Side-chain replacements in a minibinder for an Acinetobacter SMI1/KNR4 protein

The target is an SMI1/KNR4 family protein from Acinetobacter pittii.

Target sequence: MNNGISPDRFDDIDLQLPTEFKEFLLVSNGADLFKDEEYGQWGARIFSIDELQSSNKYYRELRPKDFTKGDLIIGEFYGDSDLLLLRCDPESKDYGVVLIALPFDNRSDWYCSVNFEYFITDYVNSEGDKFWEMRTKK

Starting binder sequence: SSRTYLMRYRHKESGKPVRLRSRVTERADFLEVEYIYRDILFTLPFPPDATPEEIADRIGALHGLADATVERVN

Every structure and binding outcome here is a computational prediction, not a measurement.

1. What happens when the starting binder, our baseline, takes R19S, E34D and I36V? Result: predicted affinity falls. Binder R19 had hydrogen-bonded to target Q41 and G128, while I36 rested against target D80, P103 and F104. Shorter side chains may fill these sites less well, but the variant cannot be placed reliably.

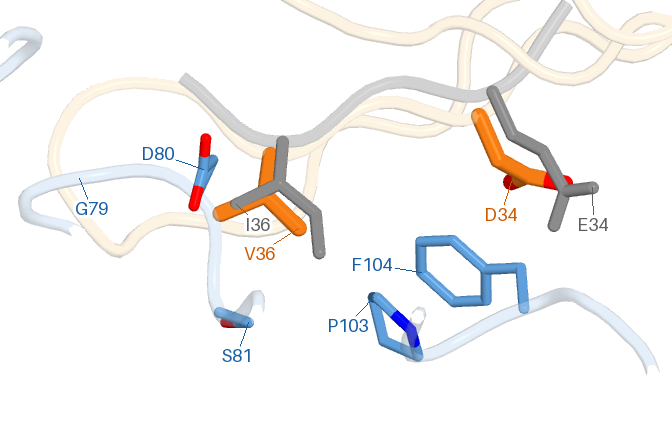
Binder I36V and E34D near target D80, P103 and F104, with old side chains gray, new ones orange and target residues blue. Each close-up shows one of several predicted models, with close polar atoms joined by dashes; some don't hold up in repeat predictions, and the text doesn't count them.

2. How does the binder fare with R21Y and I36V? Result: it is a much poorer predicted binder, with an uncertain position on the target. Binder R21 formed salt bridges with target D82 and E133, which neutral tyrosine cannot do. The valine may also contribute.

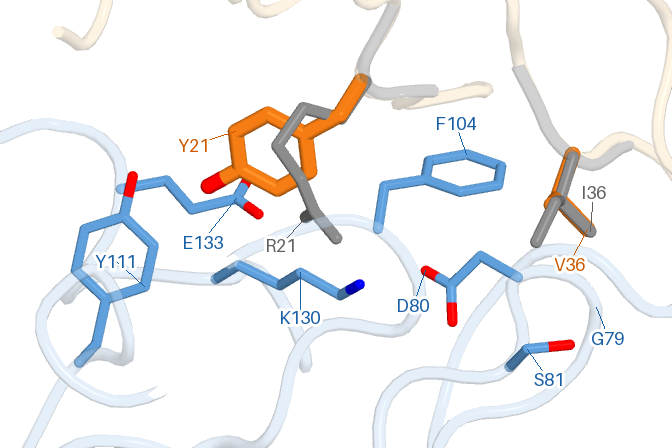
Binder R21Y and I36V overlaid on the earlier pose, near target D80, F104 and E133.

3. What do K16G and E71Y do together? Result: the predicted effect is positive, and this variant becomes the baseline. Binder Y71 lies against target M134, which glutamate only grazed, and an aromatic ring plausibly suits methionine. Glycine gives up K16's salt bridges with target D36 and E38, so its contacts explain no gain. Neither replacement can be credited separately.

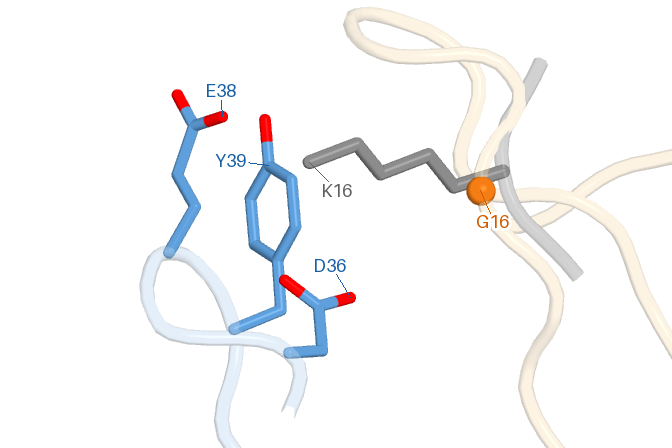
Binder K16G beside target D36, E38 and Y39.

4. What about D39Y with Y71L? Result: the pair is computed to be strongly unfavorable. The binder's new tyrosine keeps the backbone hydrogen bond to target G79 and reaches target Y78, while leucine still meets target M134. These contacts leave the drop unexplained.

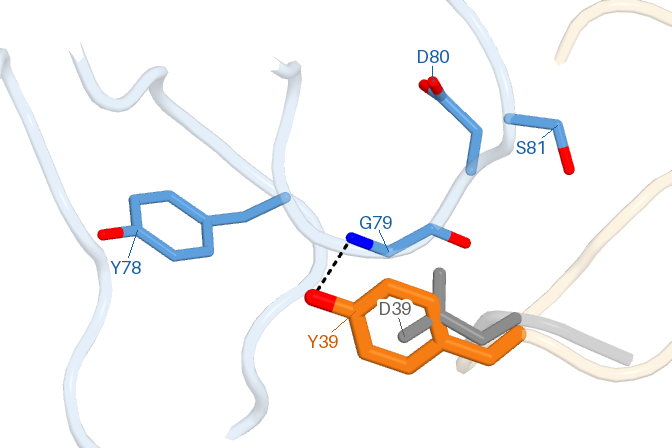
Binder D39Y beside target Y78, G79 and S81.

5. Where do L20Y, R23K and Y71L lead? Result: the variant is inferior by the score. Binder R23 lay against target F104 and hydrogen-bonded to its backbone, whereas lysine hardly reaches it. Positions 20 and 71 keep similar contacts, but binder L6 and R8 lose target E133, and H11 loses its hydrogen bond to target Y39. The cost may be shared.

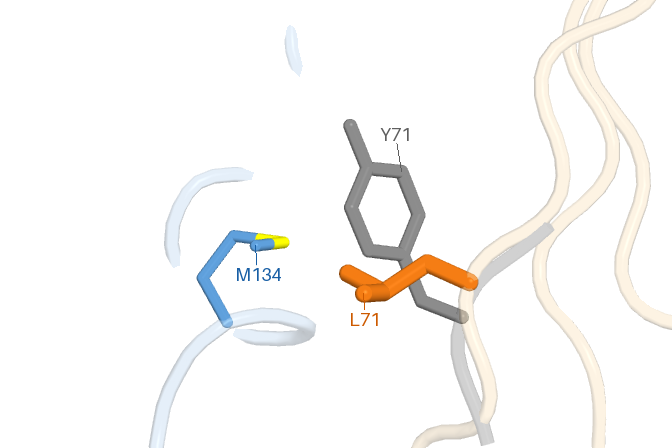
Binder Y71L beside target M134.

6. Suppose the binder takes E13R, S14P and R21L? Result: predicted affinity falls sharply. Leucine forfeits R21's salt bridges with target D82 and E133, and proline loses S14's contact with target Y39. Binder R19 picks up those acidic partners but leaves target W42 and G128, apparently a poor exchange.

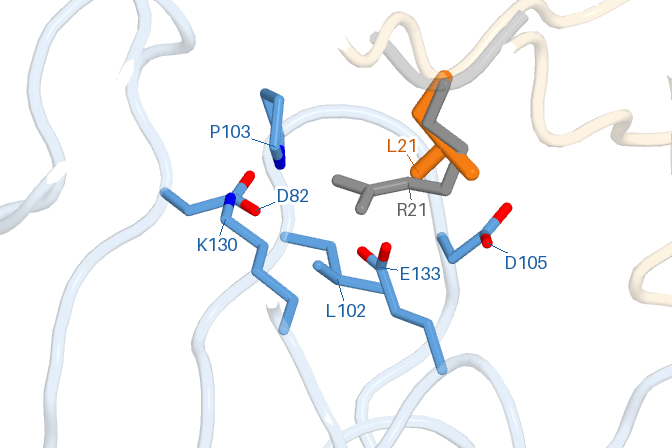
Binder R21L near target D82, K130 and E133.

7. How do E13A, I36V and Y71F compare with the baseline? Result: they make a poorer predicted binder. Valine, one carbon smaller than isoleucine, keeps target D80 and F104 but loses P103, suggesting a looser fit. The other two positions keep similar contacts, although binder R8 loses its salt bridge with target E133 and R23 gains one with target D105.

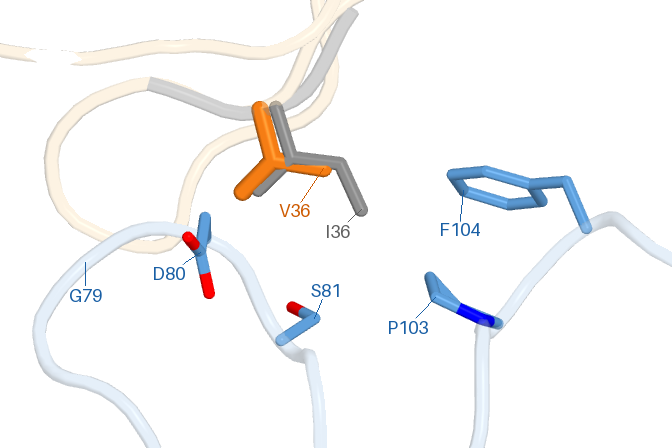
Binder I36V beside target D80, P103 and F104.

8. What does R23K do alone? Result: the predicted effect is negative. Lysine preserves the charge but only brushes target F104 and D105, losing arginine's packing and hydrogen bond to the F104 backbone. The reach and shape of the guanidinium group seem to matter here.

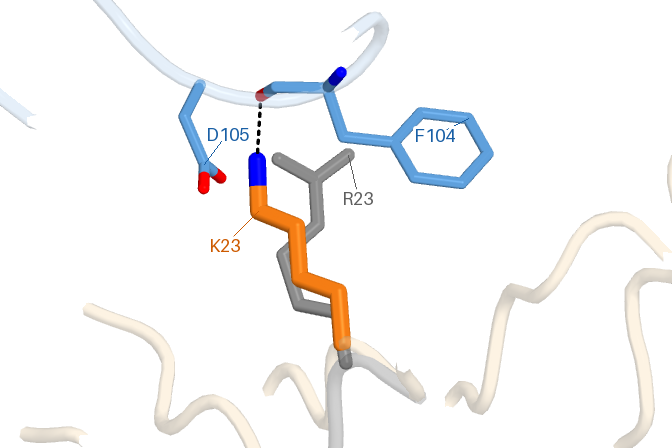
Binder R23K beside target F104 and D105.

9. And D39Y alone? Result: it is computed to be unfavorable. Tyrosine adds a hydrogen bond to target G79, but binder H11 loses its hydrogen bond to target Y39, and binder R38 no longer rests on that ring. The bulky replacement may disturb its own loop. The drop is smaller than when Y71L accompanied it.

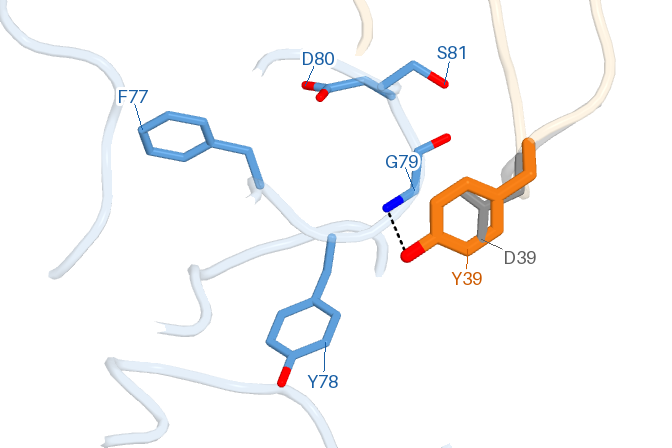
Binder D39Y near target F77, Y78 and G79.

10. What follows from S14Y, D39P and L41N? Result: the variant is far inferior by the score, and its placement is unreliable. Proline lacks a backbone NH and could disrupt the pairing with target G79. Asparagine puts a polar group where binder L41 met target F104, and tyrosine might crowd target Y39.

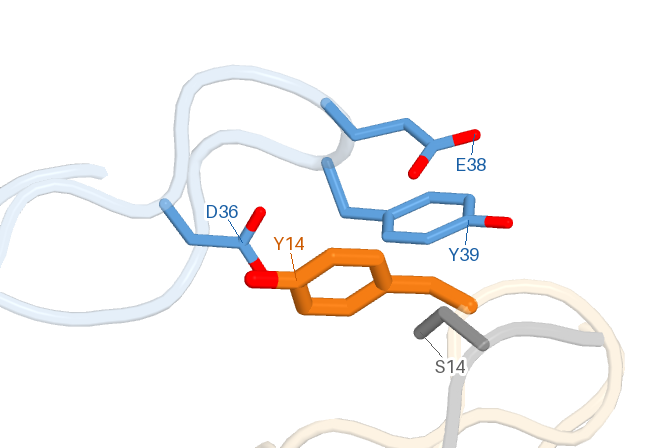
Binder S14Y overlaid on the earlier pose, near target D36, E38 and Y39.

11. What if the replacements are R8L and V18E? Result: predicted affinity falls steeply, with no dependable model of the complex. Leucine cannot reproduce binder R8's salt bridges with target D129 and E133. Glutamate, replacing a valine against target Q41, brings negative charge toward an already acidic surface.

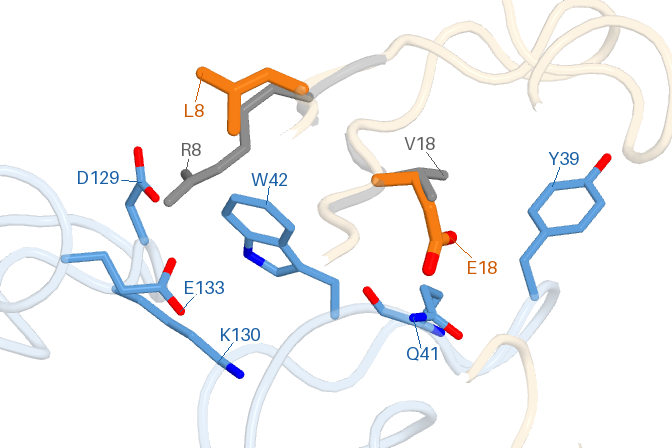
Binder V18E and R8L overlaid on the earlier pose, near target Q41, D129 and E133.

12. How about R8A with R21D? Result: the predicted effect is strongly negative. The binding geometry is uncertain, but these binder arginines had paired with target D82, D129 and E133. Removing one charge and reversing the other probably turns attraction into repulsion.

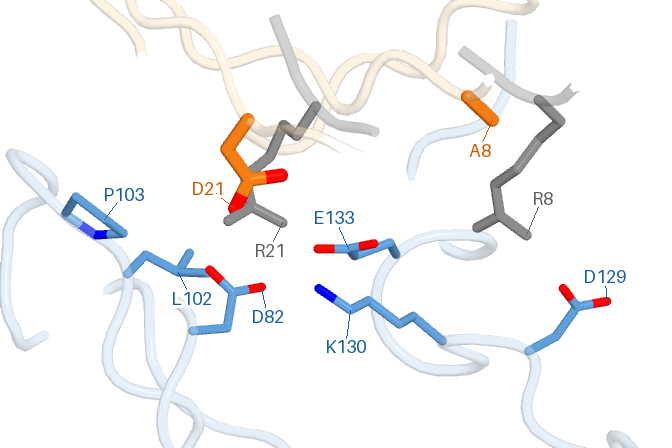
Binder R21D and R8A near target D82, D129 and E133.

13. What comes of P17A, D39T and Y71E? Result: this is a poorer predicted binder. Alanine keeps target W42 and gains a backbone hydrogen bond with target Q41. Threonine retains the bond to target G79 but fits less closely, while glutamate still meets target M134. Binder R8, H11 and R23 each lose a polar contact, perhaps outweighing the gains.

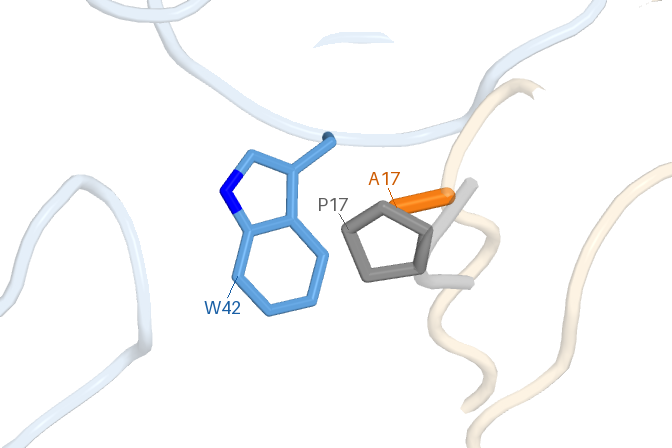
Binder P17A beside target W42.

14. What is the effect of R19H, R23E and D39P? Result: the combination is computed to be highly unfavorable, and no trustworthy pose emerges. Histidine lacks binder R19's reach across target W42 to G128, glutamate would sit near acidic target D105, and proline again constrains the loop facing target G79. Any of these could contribute.

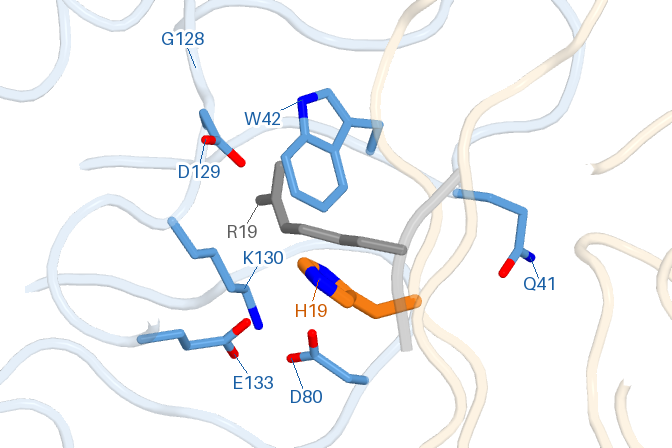
Binder R19H near target Q41, W42 and G128.

15. What does D39A do by itself? Result: predicted affinity falls. The backbone hydrogen bond with target G79 survives, but close side-chain contact with it disappears. Since both alanine and tyrosine do worse, aspartate's particular size and polarity probably suit this binder loop.

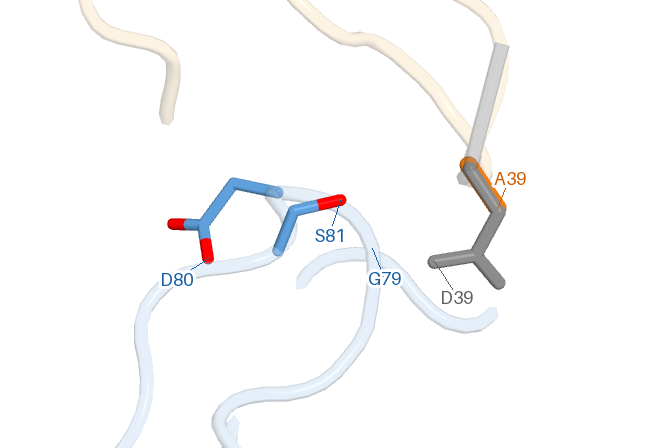
Binder D39A beside target G79, D80 and S81.

16. What happens with P17R? Result: predicted affinity rises, and the variant becomes the baseline. Proline only rested against target W42. Arginine keeps that contact, adds a salt bridge and hydrogen bond with target D36, and pairs its backbone with target Q41. Positive charge and a freed backbone NH plausibly both help, despite binder R8 losing target E133.

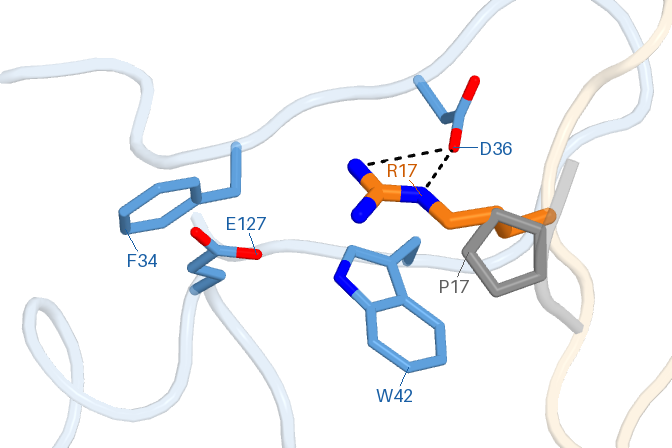
Binder P17R near target F34, D36 and W42.

17. How do R8K, V18H and R38M fare? Result: the variant is inferior by the score. Lysine keeps the salt bridge with target D129, and histidine and methionine both lie along target Y39, G40 and Q41. Binder L6 loses target E133, and Y37 loses a hydrogen bond to target Y39. With other contacts gained, the cause is unclear.

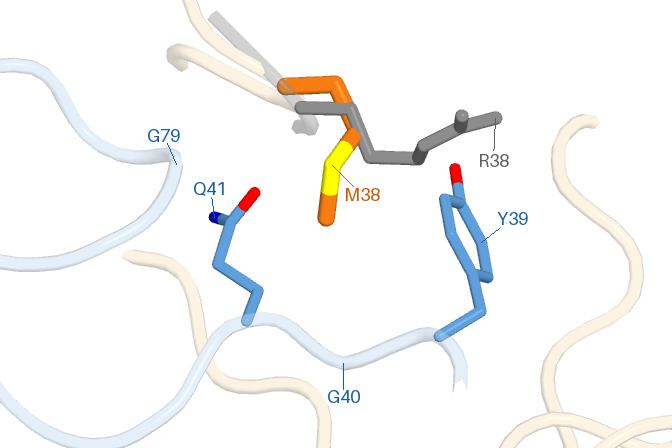
Binder R38M beside target Y39, G40, Q41 and G79.

18. What do S14A, V18I and Y71E bring? Result: they give a better predicted binder, and all three are kept. Alanine trades a hydrogen bond to target E38 for contact with target Y39, and the larger isoleucine may fit more snugly against target G40 and Q41. Glutamate, the original residue at 71, only skims target M134, which binder L6 now contacts. The individual contributions remain unresolved.

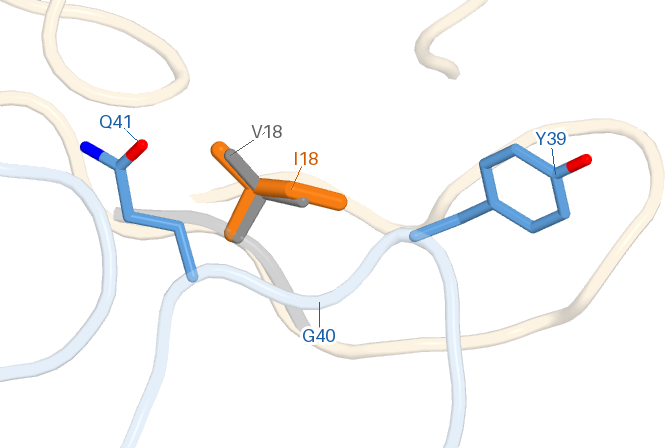
Binder V18I beside target Y39, G40 and Q41.

This variant is the best overall, far superior to the start by the score and with a confidently predicted interface. It carries S14A, K16G, P17R and V18I.

Final binder sequence: SSRTYLMRYRHKEAGGRIRLRSRVTERADFLEVEYIYRDILFTLPFPPDATPEEIADRIGALHGLADATVERVN

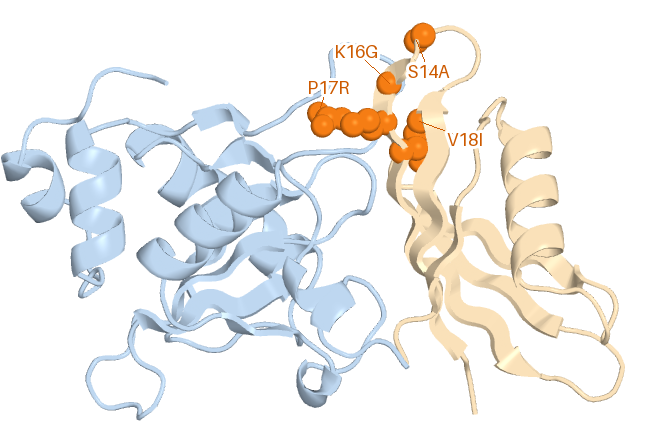
The final complex, with the target pale blue, the binder pale orange and side chains that differ from the start as orange spheres.

What, then, does this target want? The predictions favor binder arginines facing its acidic residues: R17 at target D36 and W42, R8 and R19 at D129, R21 at D82 and E133, and R23 near F104 and D105. Single replacements support arginine at 17 and 23; evidence for the others comes from combined changes.

Between these charges, the models favor nonpolar binder side chains: I18 against target G40 and Q41, I36 against P103 and F104, L41 against F104, L6 against M134, and A14, alongside H11, against Y39. Backbone hydrogen bonds tie binder 17 and 19 to target Q41, and binder 38 and 39 to target G79. Aspartate is preferred at binder 39, where it also hydrogen-bonds to target S81 in the final model.

The predictions argue against removing or reversing those positive charges, substituting lysine for R23, or putting alanine or tyrosine at binder 39. Less certainly, they also disfavor shortening I36 and putting proline at binder 14 or 39.